A minibinder for a GIY-YIG catalytic domain

The surface covered by this binder, on a GIY-YIG catalytic domain protein from Bacillota, combines one face of a helix with a neighbouring strand and its flanking loops. It mixes aromatic and aliphatic patches with charged side chains, many of them lysines. All structures and binding outcomes described here are computed predictions, and none comes from an assay.

Target sequence: MCKVYALLCKDGSIYTGWTKDVQKRLKQHNDGKGAKYTKSHGPCTLLCTWECLSPSHALKLEYQIKKLSHEQKLILIENTKIKKSPSHF

Starting binder, 88 residues: QNNLKPISEEAKLFIKYMLAVELGEDKDFNKSVFDFAEEAERNGDDYYGSFQYMSDDVFRRFLRRILKEFGDKIKSKELLKLMRSYLQ

Co-folded model of the target and the binder:
Amino acid sequence: MCKVYALLCKDGSIYTGWTKDVQKRLKQHNDGKGAKYTKSHGPCTLLCTWECLSPSHALKLEYQIKKLSHEQKLILIENTKIKKSPSHF
Amino acid sequence: QNNLKPISEEAKLFIKYMLAVELGEDKDFNKSVFDFAEEAERNGDDYYGSFQYMSDDVFRRFLRRILKEFGDKIKSKELLKLMRSYLQ
Repeated sequence: MCKVYALLCKDGSIYTGWTKDVQKRLKQHNDGKGAKYTKSHGPCTLLCTWECLSPSHALKLEYQIKKLSHEQKLILIENTKIKKSPSHF
Repeated sequence: QNNLKPISEEAKLFIKYMLAVELGEDKDFNKSVFDFAEEAERNGDDYYGSFQYMSDDVFRRFLRRILKEFGDKIKSKELLKLMRSYLQ
């Protein structure tokens, strides 16, 4: 089972990614071993996660989320938080 | 190495989306995508979910694998042509 996640970076930008293990991936980001983007724009905090049925679903989500403006991404994330409990690490 | 054309982030996202449209219900394709992501993570490659960042080299490695394993299953000739255009 894979998950898509969104991070809020120090500069206000939103980094999105997917992984099998969100806790492991978040630790990598916090240890400075994550993506080049989060290393350069960190620290980043976890905003939310989405469950994905398959890797193909995650690929489709990447495309759809990329097409959103910054404001639309924030609305999507807020809508997700209303329907789910906050993530705990 | 320096002869390879750059790949825009929009092109990377579009190709991944169209592959998911064509092959998304294929269990072997889904396993291959997952395995590729796990390999990239182990290698420290900057693939892990930057919708805005994936190195061209990592993406080309993805394309080569998909074409080798699933090229005969991709119906869109234009998608195949586009994918191959980044590997020459």

At the outset, the binder's first helix lies against the target helix, between Ser56 and Lys66. Its second helix meets target Trp18, Lys20, Pro55 and Ser56, and the following loop reaches target Thr16, Lys36, Tyr37 and Glu62. Each candidate makes two substitutions in the parent sequence, meaning the best design so far, and is compared with it.

1. The E38K, F51R candidate is predicted to perform worse against the target than the parent sequence. In the parent, helix 2 residue Glu38 grazes target Lys20, and loop residue Phe51 rests against target Thr16 and Glu62. The candidate has no reliable docked position. Added positive charge near target lysines and loss of the ring are both plausible causes, and neither substitution is kept.

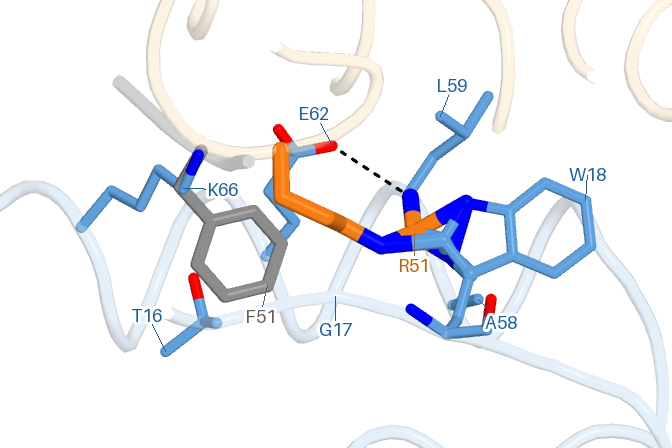
F51R beside target Thr16, Trp18, Leu59 and Glu62, with the old side chain gray, the new one orange and target residues blue. The close-ups each come from a single predicted structure, whose polar contacts are dashed; the description keeps to bonds found in a majority of the models.

2. The pair F29W and G49V can be called neutral for predicted binding. On helix 2, Trp29 turns a faint contact with target Ser56 into a hydrogen bond. In the loop, Gly49 skims the target strand from Tyr15 to Trp18, whereas Val49 only brushes target Arg25. The binder shifts, gaining hydrogen bonds to target Ser54 and Ser56 while its Phe51 moves from target Glu62 to Leu59. The rearrangement brings no net benefit, and the parent stays.

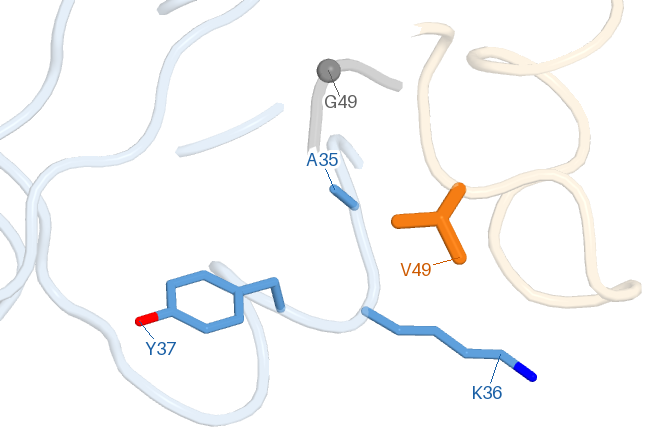
G49V near target Ala35, Lys36 and Tyr37, with the old binder laid onto the new pose.

3. The model indicates that F14Y with V33I strengthens the interface. Ile33, on helix 2, lies against target Pro55 as valine did, and its extra carbon may fill this nonpolar patch more fully. On helix 1, Tyr14 touches target Tyr63 more lightly than phenylalanine did. The contacts do not clearly explain the gain, but both substitutions enter the parent sequence.

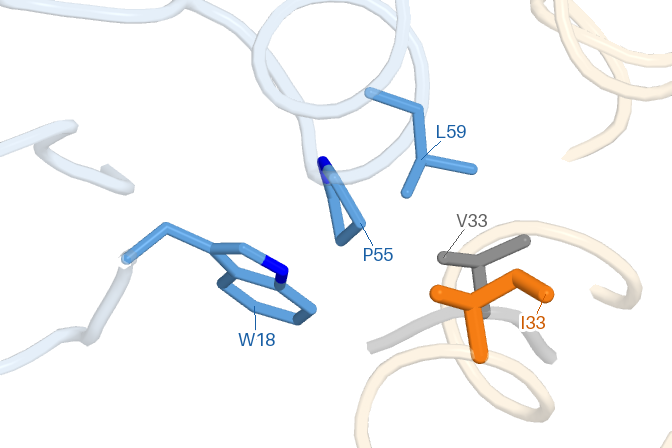
V33I beside target Trp18, Pro55 and Leu59.

4. The essential point about A20V with A37F is that it weakens the predicted interaction. Helix 1 residue Ala20 fits against target Ser56, Leu59 and Lys60. Valine keeps only the first two, and binder Tyr17 also loses Lys60, suggesting that the branched side chain props the helices apart. On helix 2, Phe37 meets target Trp18 just as alanine did. The pair is discarded.

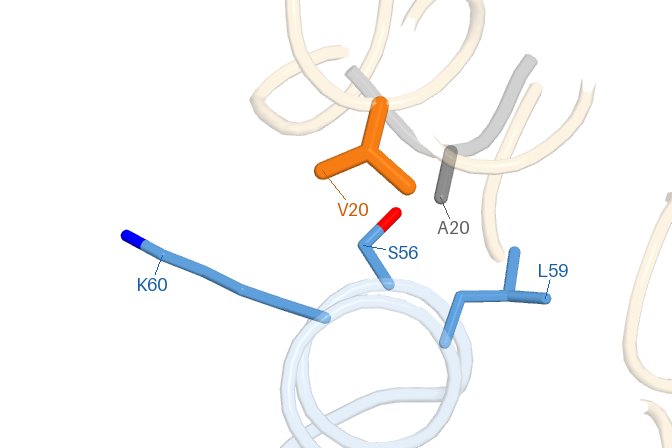
A20V against target Ser56, Leu59 and Lys60.

5. With L13F and L23V, both on helix 1, predicted performance is on a par with the parent sequence. Phe13 covers target Tyr63 and Lys66 as leucine did, while Val23 gives up a marginal contact with target Ser56. Binder Tyr14 settles against target Tyr63, and the backbone of binder Gly24 bonds to Ser56. The larger ring finds no new partner, and neither substitution is retained.

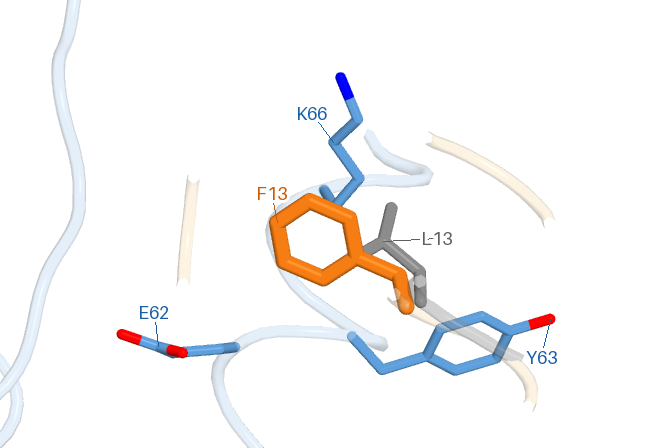
L13F beside target Glu62, Tyr63 and Lys66.

6. K16S with D72S counts as a large gain for predicted binding. Lys16, on helix 1, leans on target Leu59, which serine hardly reaches; position 72, on helix 3, has no stable target contact in either form. Elsewhere, binder Tyr14 engages target Tyr63, Ile33 reaches target Leu59, and Gly49 forms a backbone-to-backbone hydrogen bond with target Trp18. Removing a long cationic side chain may allow closer seating, although its effect cannot be separated from that of D72S. This candidate becomes the parent.

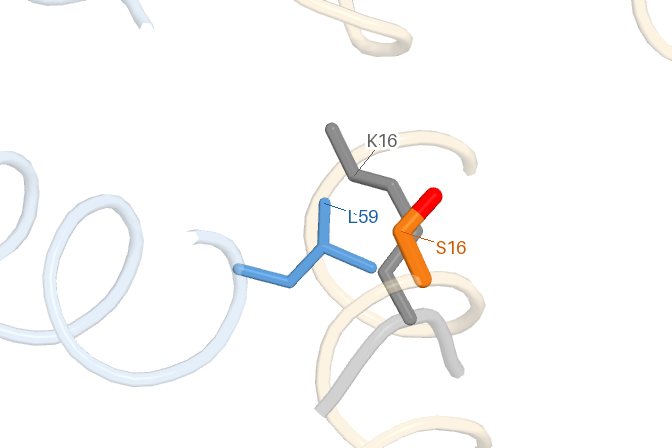
K16S next to target Leu59.

7. According to the model, L13F with R64K weakens the interface. Phe13 keeps leucine's contacts with target Glu62, Tyr63 and Lys66, but neighbouring binder Tyr14 loses its hold on Tyr63. Position 64, on helix 3, makes no lasting target contact before or after. Since L13F is tolerated in candidate 5, the cost may come from R64K or from the changed background. The parent is unchanged.

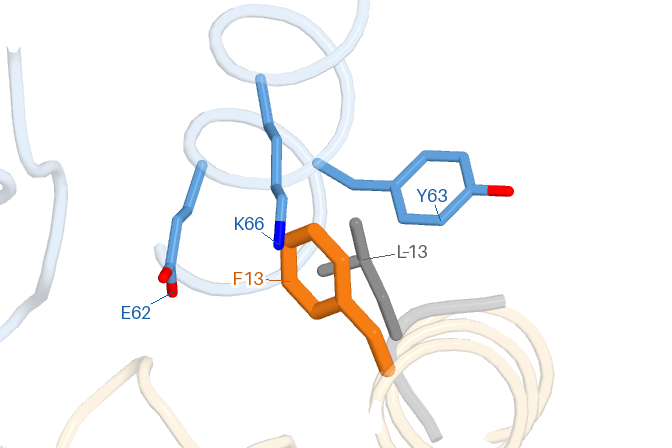
L13F with target Glu62, Tyr63 and Lys66.

8. The main finding for F34N with Y53D is that the predicted interaction stays about as strong. On helix 2, Asn34 keeps the ring's contact with target Lys20 but not with Pro55. In the loop, Asp53 replaces packing on target Tyr15 with a hydrogen bond and also meets target Ala35. These additions may offset lost packing, including that of binder Tyr14 on target Tyr63 and Ile33 on target Leu59. The pair is not adopted.

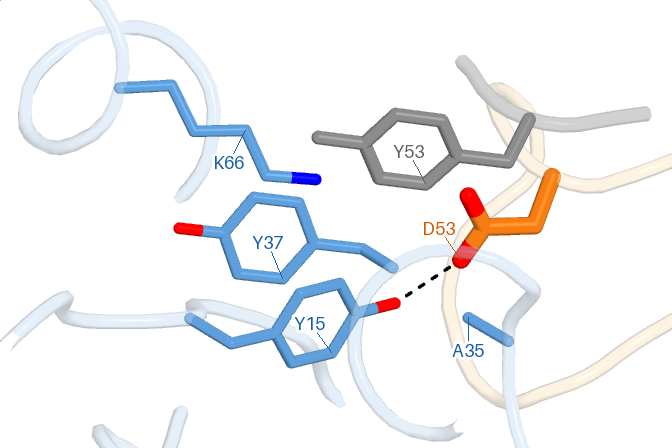
Y53D among target Tyr15, Ala35, Tyr37 and Lys66.

9. The I33R, Y48H form is expected to perform far worse than the parent sequence. The parent's Ile33 sits among target Trp18, Pro55 and Leu59, a nonpolar setting poorly suited to arginine's charge. Its loop residue Tyr48 lies along target Lys33, Gly34 and Ala35, with backbone hydrogen bonds to target Tyr5 and Tyr15. With both replaced, the model cannot place the binder with confidence, and the candidate is dropped.

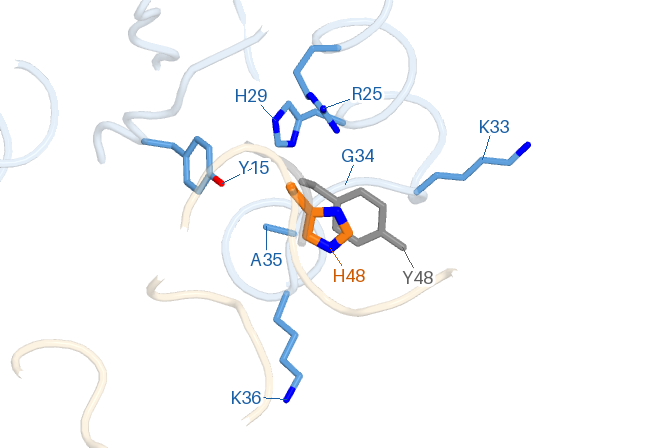
Y48H near target Tyr15, Lys33, Gly34 and Ala35, with the variant laid onto the earlier design's pose.

10. N30K with S50A amounts to a large loss for predicted binding. Helix 2 residue Asn30 hydrogen-bonds to both the side chain and backbone of target Ser56; lysine retains only the packing on target Pro55. Loop residue Ser50 bonds to target Glu62 and Lys66, which alanine cannot do without a hydroxyl. Binder Tyr14, Ile33 and Ala37 also lose packing, and new contacts from Gly24 and Gln52 evidently do not compensate. The parent stands.

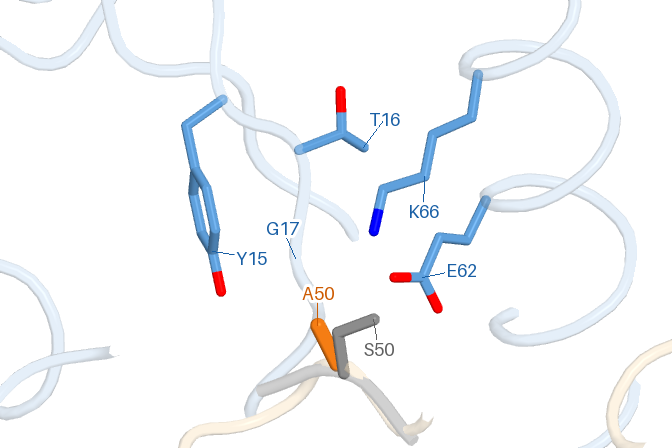
S50A beside target Tyr15, Thr16, Glu62 and Lys66.

11. In the model, Y17S with A20R greatly weakens the interface. On the parent's helix 1, Tyr17 spreads over target Lys60 and Tyr63, and Ala20 tucks against target Ser56, Leu59 and Lys60. No dependable pose emerges for the candidate. Serine probably leaves a gap, while arginine would bring bulk and like charge next to Lys60. Both are set aside.

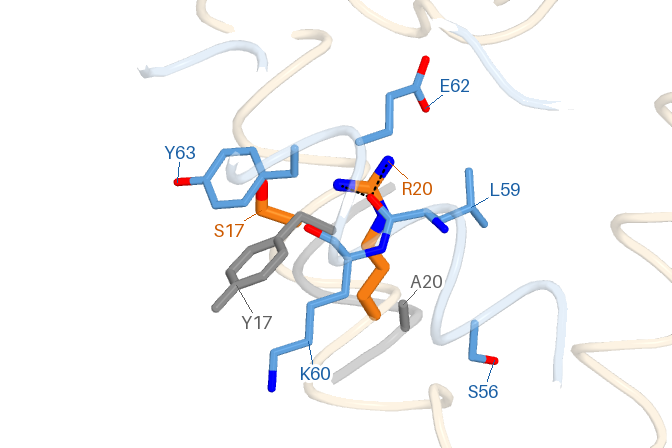
A20R and Y17S facing target Ser56, Leu59, Lys60 and Tyr63.

12. What matters about N30F with D46W is that it leaves predicted binding roughly unchanged. Phe30 forfeits the hydrogen bonds to target Ser56 but lies against Ser54 and Pro55. In the loop, Trp46 meets target Trp18, whereas aspartate met Lys36. Binder Tyr47 gains target Gly34, while Ile33 and Ala37 each lose a contact. Aromatic packing may repay the missing bonds, which are evidently not indispensable. The parent is retained.

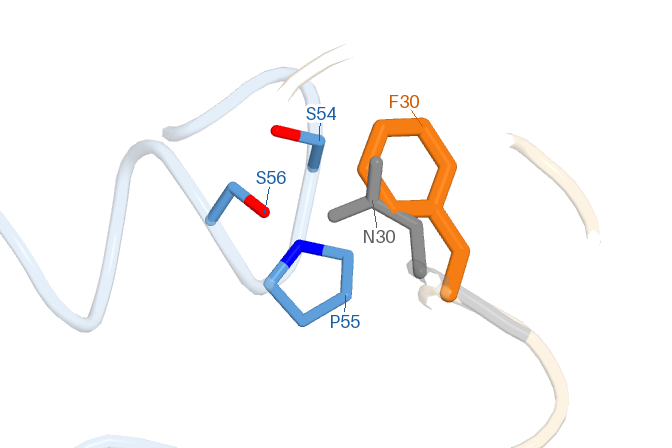
N30F beside target Ser54, Pro55 and Ser56.

13. Against the target, the I33L, D46E form is predicted to match the parent sequence. Leu33 keeps target Pro55 and Leu59 but loses Trp18, and Glu46 gives up aspartate's contact with target Lys36. Both substitutions preserve the chemical character of their sites, which may explain the tolerance. Neither is carried forward.

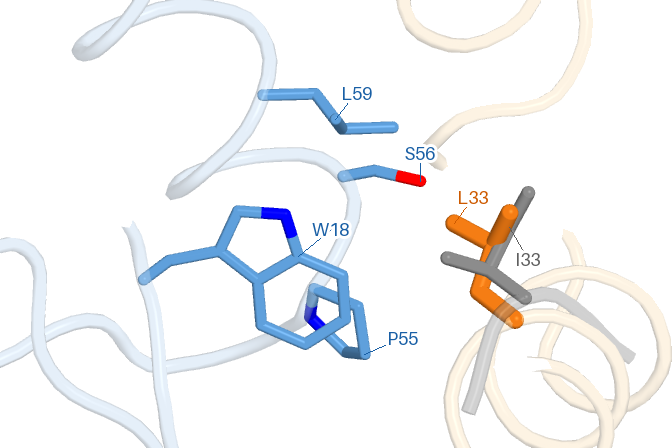
I33L among target Trp18, Pro55, Ser56 and Leu59.

14. The combination of A20F and Y48F is a major setback for predicted binding. Phe20 adds target His57 to alanine's contacts. Phe48 keeps the backbone bond to target Tyr15 and the contact with Ala35, and gains Arg25, but loses Tyr5, Lys33 and Gly34. Despite new contacts from binder Gly24 and Phe29, binder Ser50 and Gln52 both lose hydrogen bonds to target Lys66, and Tyr14 leaves target Tyr63. Bulk at position 20 may be levering the binder out of place. The pair is rejected.

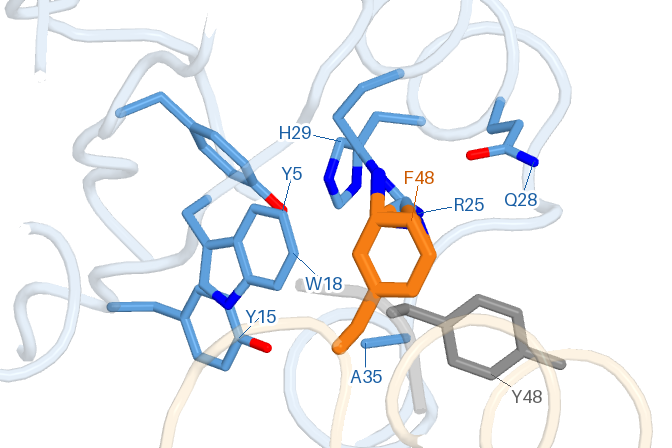
Y48F near target Tyr5, Tyr15, Arg25 and Ala35.

15. The model suggests that K27E with A40I strengthens the interface. Neither helix 2 position holds a steady target contact before or after, so the effect appears indirect. Binder Asp46 gains a salt bridge with target Arg25, and Tyr47 bonds to the backbone of target Trp18, while Ile33 loses target Leu59 and Ala37 loses Trp18. A more negative binder may suit this lysine-rich surface, or isoleucine may reposition the loop. Both substitutions join the parent sequence.

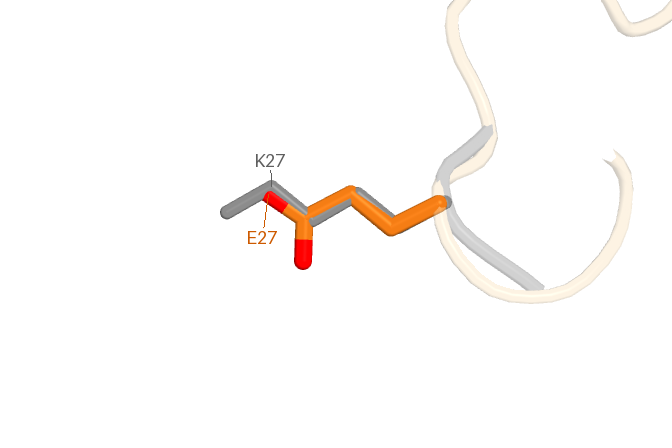
K27E, with no target residue close enough to be drawn.

16. The central result for N30R with S50V is a sharply weaker predicted interaction. The parent's Asn30 bonds to target Ser56 and its Ser50 to target Glu62 and Lys66; the candidate yields no trustworthy pose. As in candidate 10, a cation at position 30 accompanies loss of the hydroxyl at position 50, so either could be responsible. Neither is kept.

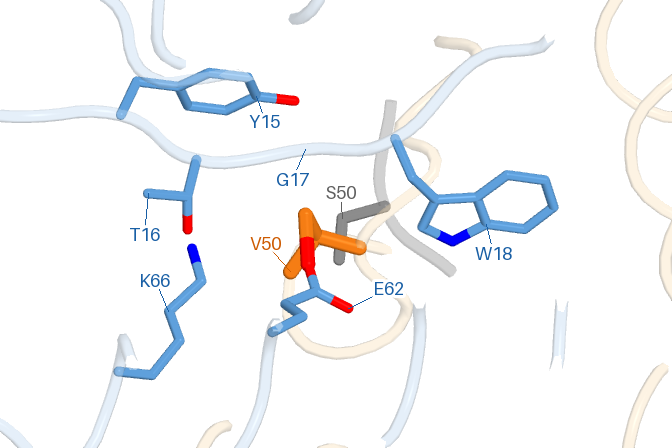
S50V beside target Tyr15, Trp18, Glu62 and Lys66.

17. The E41Y, Y53N form is computed to perform far worse than the parent sequence. On helix 2, Glu41 only skirts target Lys24, whereas Tyr41 rests on target Gln28. Asn53 exchanges packing on target Tyr15 for a hydrogen bond. Binder Gln52 gains packing on target Lys66, but Glu38 loses its salt bridge to target Lys20, and Tyr47 loses its bond to target Trp18 and its contact with Arg25. Because aspartate is tolerated at position 53 in candidate 8, suspicion falls tentatively on position 41. The parent remains.

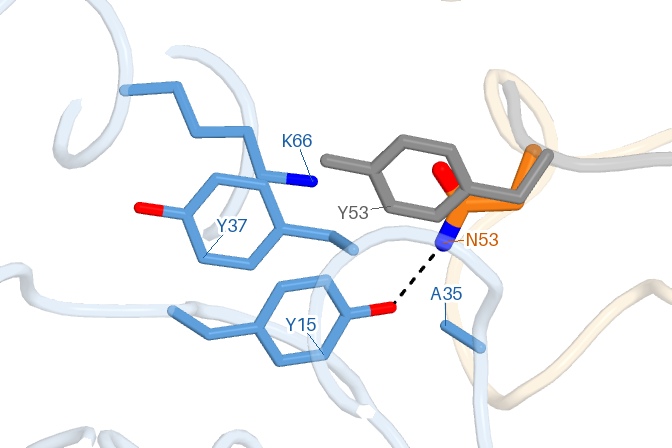
Y53N near target Tyr15, Ala35, Tyr37 and Lys66.

18. I33M with E38R rates as a heavy loss for predicted binding. Met33 stays on target Pro55 and trades Trp18 for Leu59. Arg38 forfeits glutamate's salt bridge with target Lys20 and finds no stable partner, while the links from binder Asp46 to target Arg25 and from Tyr47 to the target Trp18 backbone disappear. Charge reversal is the likelier cause, since Leu33 makes the same contacts as methionine without penalty. The candidate is not taken up.

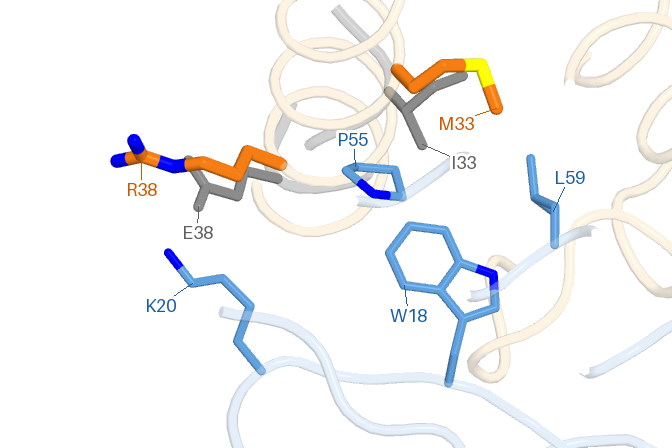
I33M and E38R with target Trp18, Lys20, Pro55 and Leu59.

19. The model finds that E41H with Y53M severely weakens the interface. His41 brushes target Gln28 instead of Lys24, and Met53 moves from target Tyr15 to Ala35. Binder Tyr48 and Gln52 gain contacts, but Asp46 loses its salt bridge to target Arg25, and Tyr47 again loses its bond to target Trp18 and its packing on Arg25. Glu41 may help through its charge despite little direct contact, though position 53 changes both times it is replaced. The parent is kept.

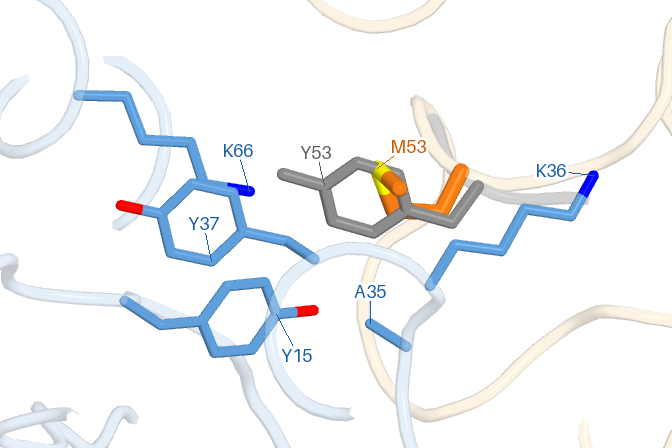
Y53M near target Tyr15, Ala35, Lys36 and Tyr37.

The best design overall is candidate 15, which carries F14Y, K16S, K27E, V33I, A40I and D72S. It is predicted to bind far better than the starting binder, with a confidently modelled interface.

Final sequence: QNNLKPISEEAKLYISYMLAVELGEDEDFNKSIFDFAEEIERNGDDYYGSFQYMSDDVFRRFLRRILKEFGSKIKSKELLKLMRSYLQ

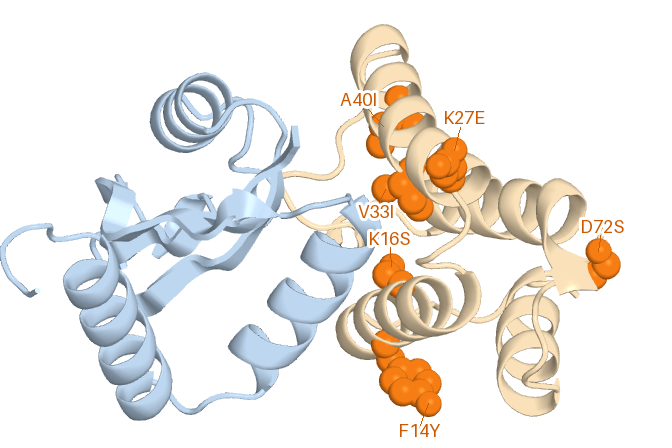
The final complex, with the target pale blue, the binder pale orange and side chains that differ from the start as orange spheres.

Because substitutions come in pairs, preferences at single positions remain inferences. Along the target helix, the predictions favor binder Leu13, Tyr14 and Tyr17 around target Tyr63, with a small serine at position 16 and alanine at position 20. Binder position 33 suits isoleucine or leucine against target Pro55, while Asn30 bonds to target Ser56 and Phe34 covers target Trp18 and Pro55; both of these last positions tolerate a replacement in one pairing.

In the binder loop, the predictions favor Tyr47, Tyr48, Gly49 and Phe51 along the target strand from Tyr15 to Trp18, a hydroxyl at position 50 for target Glu62 and Lys66, and Gln52 as a second partner for Lys66. Acidic binder side chains complement the basic surface, with Glu38 pairing with target Lys20, Asp46 pairing with target Arg25, and Glu27 and Glu41 perhaps helping from a distance. The changes to avoid, on this computed evidence, are bulk at binder position 20, loss of the Ser50 hydroxyl or the Glu41 charge, and positive charge at positions 30, 33, 38 or 51.